Redesigning an antibody Fv against a Dabb family protein

The target is a Dabb family protein: MSKRILIVILCILSYSCSTTTKPETPVQTPKLQHVVLIQYKDSVTSEEFKAIAQGAQTLKEIEGVHNLQYTTNVSPEGLNKGYTHSLTLYFENETDRDEVYLPHPIHQAFVKLFVPFTSDVLVYDYWEE

The starting Fv, numbered sequentially along each chain: VH: DVQLVESGGGLVQPGGSLRLSCTVSGITYSNYQDTWVRQAPGKGLEYIGYINDGGSTYYADSVKGRFTISKDTSKNTVYLQMNSLRAEDTAVYYCARYSFGGGDEYLWGQGTLVTVSS VL: DIQMTQSPSTLSASVGDRVTITCQSSQNSYYPLYVSWYQQKPGKAPKLLIYWDKYLKSGVPSRFSGSGSGTEFTLTISSLQPDDFATYYCAGQYLGQHITFGQGTKLEIK

Predicted structure:
Amino acid sequence: MSKRILIVILCILSYSCSTTTKPETPVQTPKLQHVVLIQYKDSVTSEEFKAIAQGAQTLKEIEGVHNLQYTTNVSPEGLNKGYTHSLTLYFENETDRDEVYLPHPIHQAFVKLFVPFTSDVLVYDYWEE
Amino acid sequence: DVQLVESGGGLVQPGGSLRLSCTVSGITYSNYQDTWVRQAPGKGLEYIGYINDGGSTYYADSVKGRFTISKDTSKNTVYLQMNSLRAEDTAVYYCARYSFGGGDEYLWGQGTLVTVSS
Amino acid sequence: DIQMTQSPSTLSASVGDRVTITCQSSQNSYYPLYVSWYQQKPGKAPKLLIYWDKYLKSGVPSRFSGSGSGTEFTLTISSLQPDDFATYYCAGQYLGQHITFGQGTKLEIK
């Protein structure tokens, strides 16, 4: 629903100046943010890290996946609790997560690729405001 | 190494109650799930329920409403409270821990026998 | 409910044989279905052989292997040894659900 606020009153009182209709900003559907924090086993090799990073990029091929990022934790605060990597993306809605992303063969393959090398994984989903 | 030890099994009459304990020793990772599994004589493995490190529980339909899983983190112990016991609850009861990432497998205890005599 | 179905229920074989046990899921889940394989001898707790479909638990002989994906998974013993006569269970875990066991496969000496 868009509402227009008519800002024409000042122009009418002055002279025939251009009317400005300030469109109300459309109500945005909140986006569903998907945050995965990852701690890897000490034994993981650089070749295995490379394969995991390549696998993470394949998630971009899944319909409904937006702004996929797989990267390292660069926080200097000393509060990372061993989570050295993150995977983040967002969905337009729960359906894209629950019915498209989670059961998708590419996602299942990625989970089986990276999880055996992890020592901990935290998943935090939230609605943007 | 991580080790699980069940205790509290024994003979109980139908309608009675029994509490099993599973004590976990050794170094474990966070983000784990402690599971109860039973095996009736001559039968296969039957999942009963779990409790995770956050305290959330789940129960199989066969025991829902009669069995309760709880834990005492200060003792690193998981409990299975069994009420309204029936003859078909006779089984060896195992506890198992899955430690996501750090223990890539379920680790099992030795089991404790529960006999419900009618 | 989602079921794990093993076949065969009983398998007779001789030392040195190659044996294969199959486990099938009743449906594909929203969360990755992953399969583990257990060996159980009479009076003993189940012992993990294979986890995450194909990874061998430390100390398990290399004659054991796991494979499969989607809804079909196999445990293979490449050359059967006397110590391998036991009952074998597959177990699967689905998104938002508990672990589910197959009904078991008894491997007997021929």
């Amino acid at each position: 629903m868009s509402k227009r606020i008519l800002i024409v009153i000042l122009c009418i009182l002055s002279y025939s100046c251009s009317t400005t209709t300030k469109p109300e900003t459309p109500v945005q559907t909140p986006k569903l943010q998907h945050v995965v924090l990852i701690q890897y086993k000490d034994s993981v090799t650089s070749e295995e890290f490379k394969a995991i990073a390549q696998g993470a990029q394949t998630l971009k091929e899944i319909e409904g996946v937006h702004n996929l990022q797989y990267t390292t934790n660069v926080s200097p605060e000393g509060l990372n609790k061993g989570y050295t990597h993150s995977l983040t993306l967002y969905f337009e809605n729960e359906t894209d997560r629950d019915e498209v992303y989670l059961p998708h063969p590419i996602h299942q393959a990625f989970v089986k690729l990276f999880v055996p090398f992890t020592s901990d994984v935290l998943v935090y989903d939230y609605w943007e405001e | 190494d991580v080790q699980l030890v069940e205790s509290g099994g024994g003979l109980v009459q139908p309608g009675g109650s029994l509490r099993l304990s599973c004590t976990v020793s050794g170094i474990t990772y966070s983000n784990y799930q402690d599971t109860w599994v039973r095996q009736a004589p001559g039968k296969g493995l039957e999942y009963i329920g779990y409790i995770n490190d956050g305290g959330s529980t789940y129960y199989a339909d066969s025991v829902k409403g009669r069995f309760t899983i709880s834990k005492d983190t200060s003792k690193n112990t998981v409990y299975l409270q069994m009420n309204s016991l029936r003859a078909e609850d006779t089984a060896v009861y195992y506890c198992a821990r899955y430690s996501f990432g750090g223990g890539d497998e379920y680790l099992w205890g030795q089991g404790t026998l529960v006999t419900v005599s009618s | 409910d989602i079921q794990m179905t093993q076949s065969p229920s009983t398998l007779s074989a001789s030392v040195g044989d190659r044996v294969t046990i199959t486990c099938q899921s009743s449906q594909n889940s929203y969360y990755p279905l992953y399969v583990s394989w257990y060996q159980q001898k009479p009076g003993k707790a189940p012992k993990l052989l294979i986890y995450w479909d194909k990874y061998l638990k430390s100390g398990v002989p290399s004659r054991f292997s796991g494979s499969g994906s989607g809804t079909e998974f196999t445990l293979t013993i490449s050359s059967l040894q006397p110590d391998d006569f036991a009952t074998y269970y597959c177990a699967g875990q689905y998104l938002g659900q508990h672990i589910t066991f197959g009904q078991g496969t008894k491997l007997e000496i021929k």

Every structure and binding effect here is predicted by computer rather than measured at the bench.

In the starting design, our first baseline, light Tyr30 rests on target Pro103, and the light Leu33 backbone hydrogen-bonds to target Lys112. Do light Y30W and L33E cost us any binding? Yes, predicted binding drops. The variant has no reliable modelled placement, so contacts cannot tell us why.

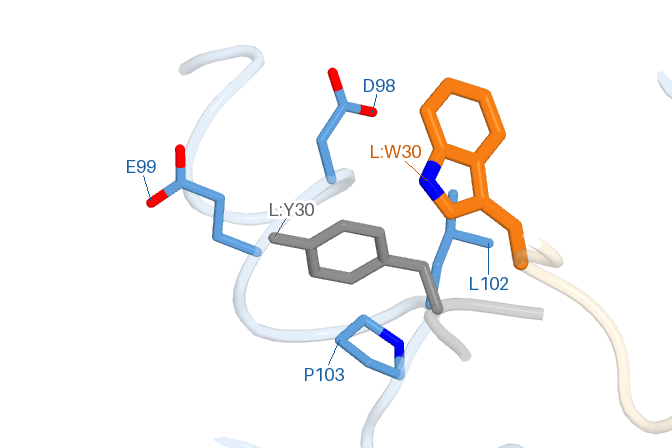
Light Y30W, old side chain gray and new orange, with target Asp98, Glu99, Leu102 and Pro103 in blue. Each close-up shows one of several predicted models, with close polar atoms joined by dashes; the discussion ignores those that don't recur across predictions.

Heavy Asp104 forms a salt bridge with target Lys41. Is a variant pairing heavy D104I with light Y30I, beside target Pro103, stronger than the baseline? No, it is predicted to be weaker. Its placement is uncertain, but isoleucine cannot make that salt bridge, which may contribute.

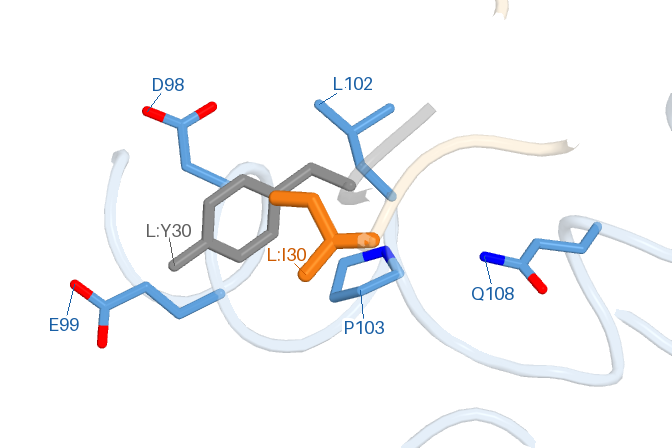
Light Y30I with target Glu99, Pro103 and Gln108.

Heavy Ser30 hydrogen-bonds to target Asp120, and light Tyr30 still lies against target Pro103. Would heavy S30R and light Y30K be an upgrade? Yes, a predicted upgrade, and both carry forward. Heavy Arg30 forms a salt bridge with target Asp120 and hydrogen-bonds to target Gln39 and the Lys81 backbone, while light Lys30 keeps the proline contact. Both positive charges may suit nearby acidic side chains.

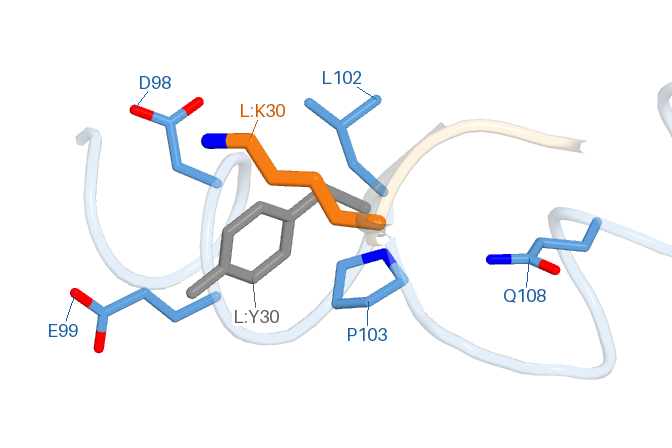
Light Y30K with target Asp98, Glu99 and Pro103.

Light Pro32 touches the target's helical Gln108 and Val111, light Tyr55 touches target Pro116, and light Lys54 has no lasting partner. Are light P32L, K54I and Y55H together at least as good as the baseline? Yes, they surpass it in predicted binding, and all three stay. Light Leu32 also reaches target Lys112, and light His55 adds target Phe117. Light Ile54 remains unengaged, and heavy Arg30 loses target Gln39. Broader packing plausibly explains the gain.

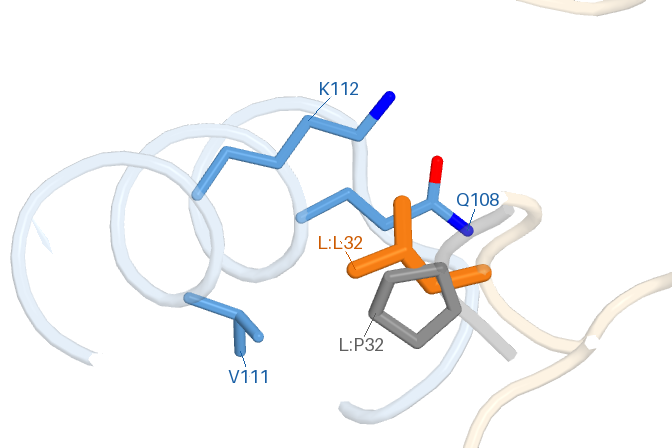
Light P32L with target Gln108, Val111 and Lys112.

In CDR-H3, heavy Phe100 sits against target Val115 and Val121, while heavy Gly102 grazes target Lys41 and Thr118. Should we expect heavy F100L and G102N to boost binding? No, expect a decline. The binder shifts, heavy Leu100 meets target Ser119 and Asp120 instead, and heavy Asn102 finds no stable partner. Trading hydrophobic neighbors for polar ones probably suits leucine poorly.

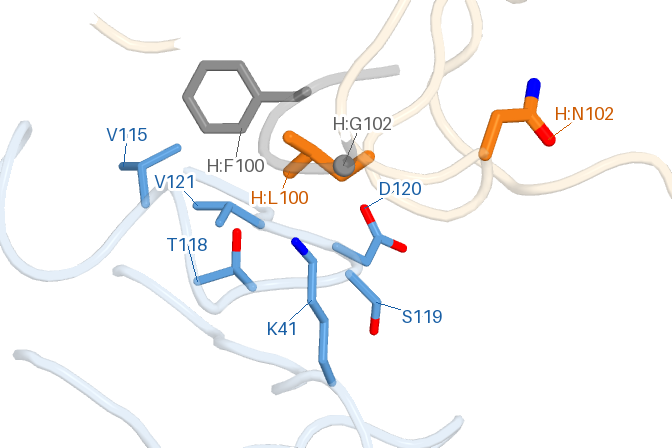
Heavy F100L and G102N with target Lys41, Val115, Asp120 and Val121.

Heavy Asn31 hydrogen-bonds to the target's Val121 backbone, and light Tyr34 brushes target Lys112. Do heavy N31F and light Y34W cost us anything? Yes, the predicted loss is large. No dependable placement emerges, though phenylalanine cannot supply asparagine's hydrogen bond, and either larger side chain might crowd the interface.

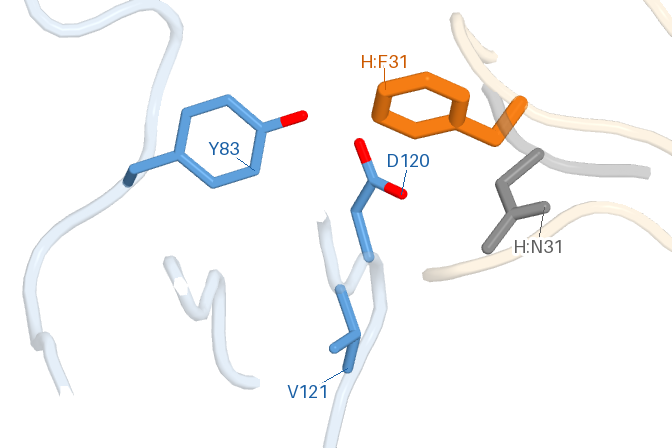
Heavy N31F, overlaid on the baseline's pose, with target Tyr83, Asp120 and Val121.

Light Leu32 contacts target Gln108, Val111 and Lys112, while light Trp52 spans target Val111, Lys112, Val115 and Pro116. Is the light L32I and W52T variant a stronger binder? No, it is computed to be much weaker. Light Ile32 keeps the same partners, but light Thr52 retains only target Pro116. Losing the broad tryptophan ring is the likelier cause.

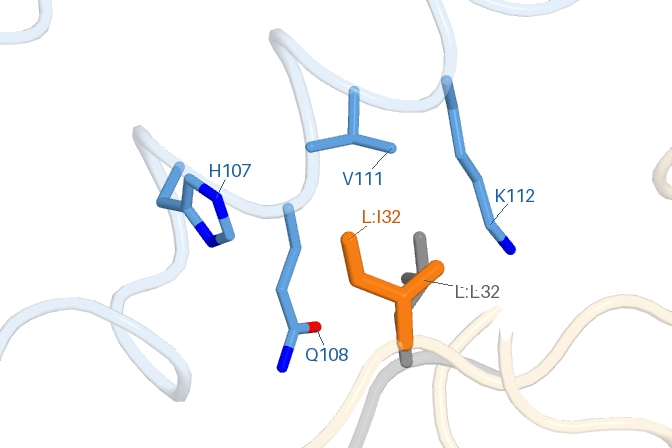
Light L32I with target His107, Gln108, Val111 and Lys112.

In the current baseline, light Lys30 touches target Pro103 and forms a salt bridge with target Glu99. Suppose we swap in light K30Y, along with light W52M at that same tryptophan. Is that an upgrade? No, it is a steep predicted downgrade. The salt bridge disappears, light Met52 misses target Val111, and light His55 loses target Phe117. Both charge pairing and ring shape may matter.

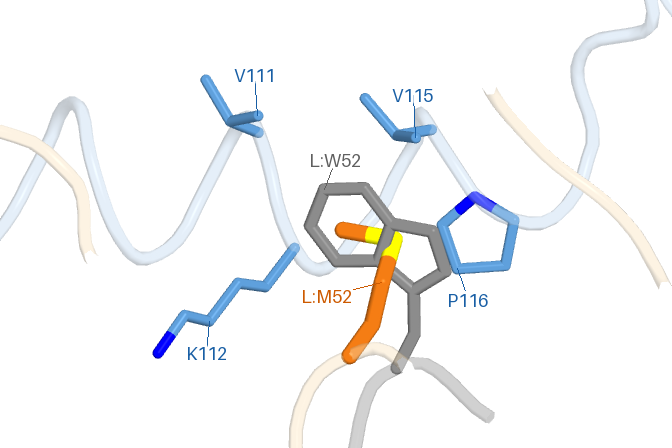
Light W52M with target Val111, Lys112, Val115 and Pro116.

Heavy Tyr29 leans on target Ser119, and light His55 on target Pro116 and Phe117. Do heavy Y29F and light H55Y at least match the baseline? No, predicted binding falls short. Light Tyr55 keeps both partners, but heavy Phe29 disengages, hinting that the hydroxyl helps there. Light Asp53 also loses its packing against target Lys112.

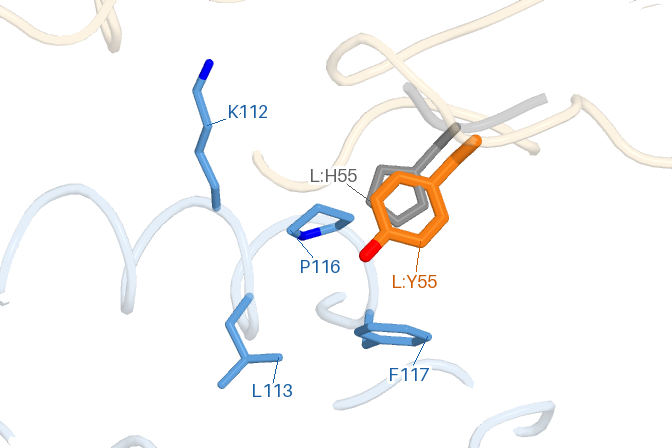
Light H55Y with target Lys112, Leu113, Pro116 and Phe117.

Heavy Phe100 still covers target Val115 and Val121, with heavy Gly102 skimming target Lys41 and Thr118. Should heavy F100Y and G102A boost binding? No, a decline is predicted. Heavy Tyr100 keeps only target Val121, and heavy Ala102 makes no consistent contact. The hydroxyl may suit the valines poorly, or the loop may need glycine's flexibility.

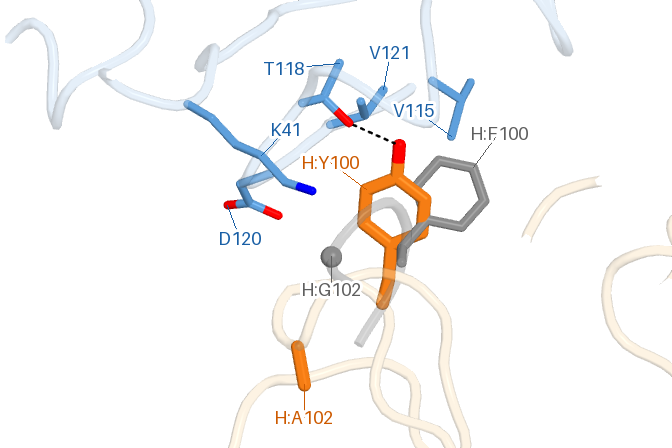
Heavy F100Y and G102A with target Lys41, Val115, Thr118 and Val121.

Heavy Gly101 only brushes target Lys41, Val115, Pro116 and Thr118, while heavy Tyr29 meets target Ser119. Is there a cost to heavy Y29G and G101D? Yes, modelled binding weakens. Heavy Gly29 loses the contact. Heavy Asp101 gains a backbone hydrogen bond with target Thr118 but lies against target Asp120, where the two negative charges probably repel.

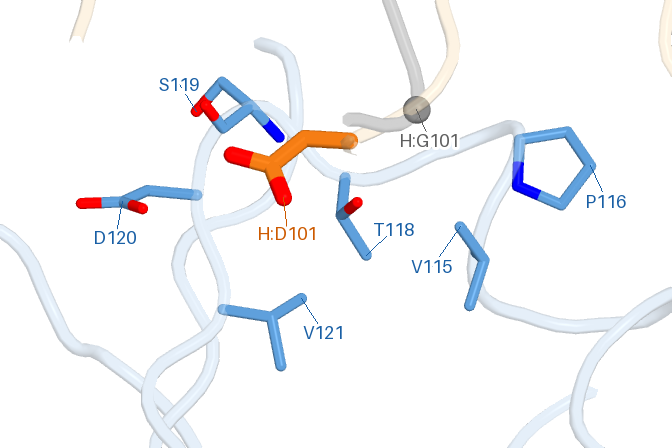
Heavy G101D with target Val115, Thr118 and Asp120.

Heavy Arg30 bonds with target Asp120, Tyr83 and the Lys81 backbone. Light Tyr31 grazes target Gln108, and light Asp53 pairs with target Lys112. Do heavy R30S, light Y31R and light D53T make a stronger binder? No, a far weaker one is predicted. Its placement is unresolved, but removing two salt bridges at once is a plausible cause.

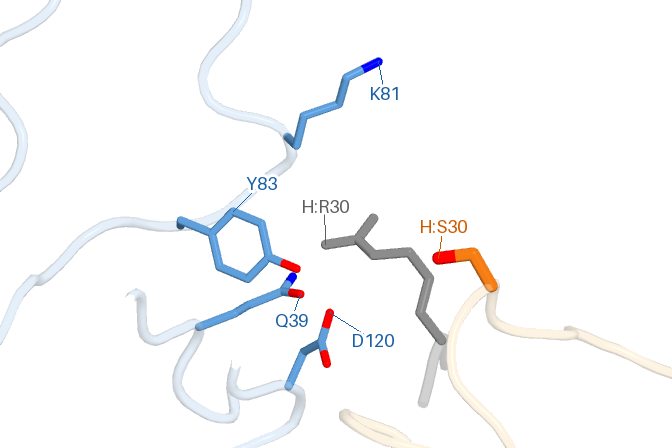
Heavy R30S, overlaid on the baseline's pose, with target Gln39, Lys81, Tyr83 and Asp120.

Suppose heavy R30Y replaces that same arginine, and heavy G101P replaces the glycine near target Val115. Would that be an upgrade? Yes, predicted binding improves, and both join the baseline. Heavy Tyr30 holds no steady contact, but heavy Pro101 nestles against target Val115, Asp120 and Val121, and heavy Asn31 gains packing on target Asp120. Proline's nonpolar ring and rigid backbone may outweigh the arginine's lost bonds.

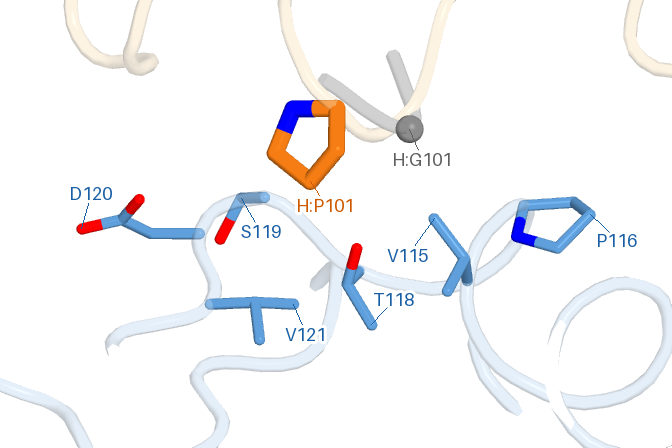
Heavy G101P with target Val115, Asp120 and Val121.

Beside that proline, heavy Gly102 lightly touches target Lys41, Val115, Pro116 and Thr118. Does the heavy P101S and G102A variant clear the baseline's bar? No, it is predicted to fall far short. Heavy Ser101 makes a backbone-to-backbone hydrogen bond with target Asp120 and still touches target Val121, but loses target Val115. Heavy Ala102 makes only glancing contact. Reduced packing or an altered loop shape could be responsible.

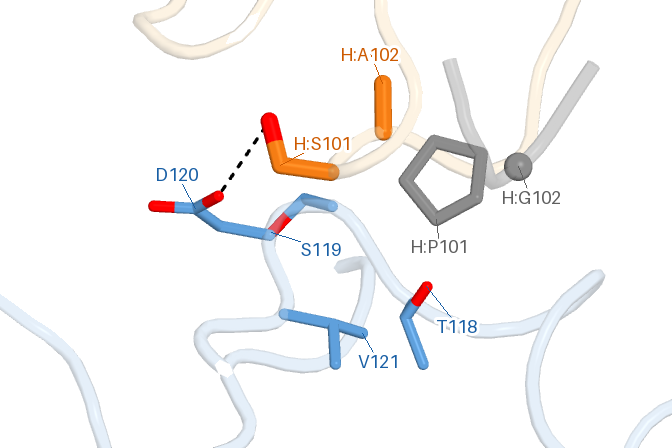
Heavy P101S and G102A, with the baseline overlaid on the variant's pose, beside target Thr118, Ser119, Asp120 and Val121.

Light Tyr51, a framework residue, rests on target Pro116, and light Leu32 on target Gln108, Val111 and Lys112. Should we expect a boost from light L32V and Y51H? No, expect a sharp decline. Light Val32 keeps its partners, while light His51 lets go of the proline. That lost aromatic packing is the visible suspect, though the shorter valine may also fit less well.

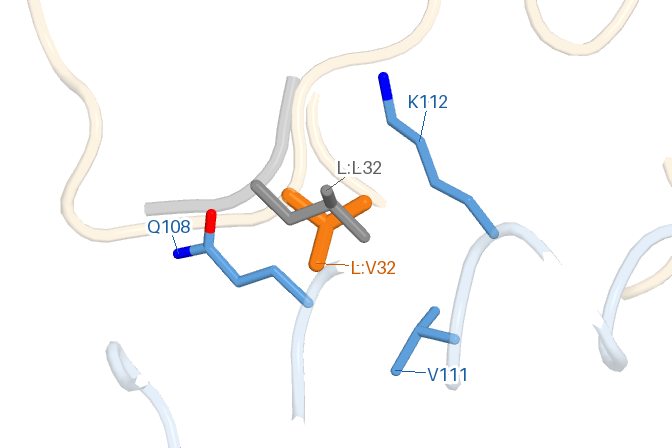
Light L32V with target Gln108, Val111 and Lys112.

The best design overall carries heavy S30Y and G101P with light Y30K, P32L, K54I and Y55H. It is predicted to bind far better than the start, and its interface is confidently modelled.

Its sequence is: VH: DVQLVESGGGLVQPGGSLRLSCTVSGITYYNYQDTWVRQAPGKGLEYIGYINDGGSTYYADSVKGRFTISKDTSKNTVYLQMNSLRAEDTAVYYCARYSFPGGDEYLWGQGTLVTVSS VL: DIQMTQSPSTLSASVGDRVTITCQSSQNSKYLLYVSWYQQKPGKAPKLLIYWDIHLKSGVPSRFSGSGSGTEFTLTISSLQPDDFATYYCAGQYLGQHITFGQGTKLEIK

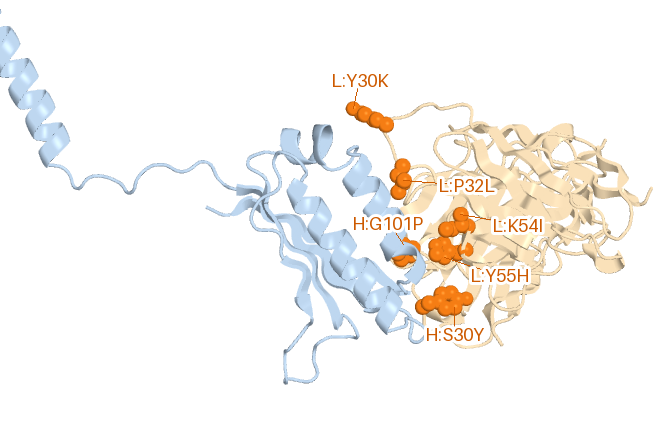
The final complex, target pale blue and binder pale orange, with side chains that differ from the start as orange spheres.

What does this target want? Substitutions always come in groups here, so individual roles are inferences. The predictions favor broad packing along the target's helical surface from Gln108 to Phe117, supplied by leucine at light 32, tryptophan at light 52, and the rings of light Tyr51 and His55. Against target Val115 and Val121, they favor a compact, nonpolar proline at heavy 101, flanked by heavy Phe100 and Gly102.

Around that packing, they favor complementary charges: light Lys30 with target Glu99, light Asp53 with target Lys112, and heavy Asp104 with target Lys41. Hydrogen bonds from heavy Asn31 to target Asp120 and from the light Leu33 backbone to target Lys112 add to these, while the salt bridge at heavy 30 appears dispensable alongside the proline. The predictions argue against shrinking the aromatics at light 51 and 52, adding bulk at heavy 31 or 102, and placing an acid beside target Asp120.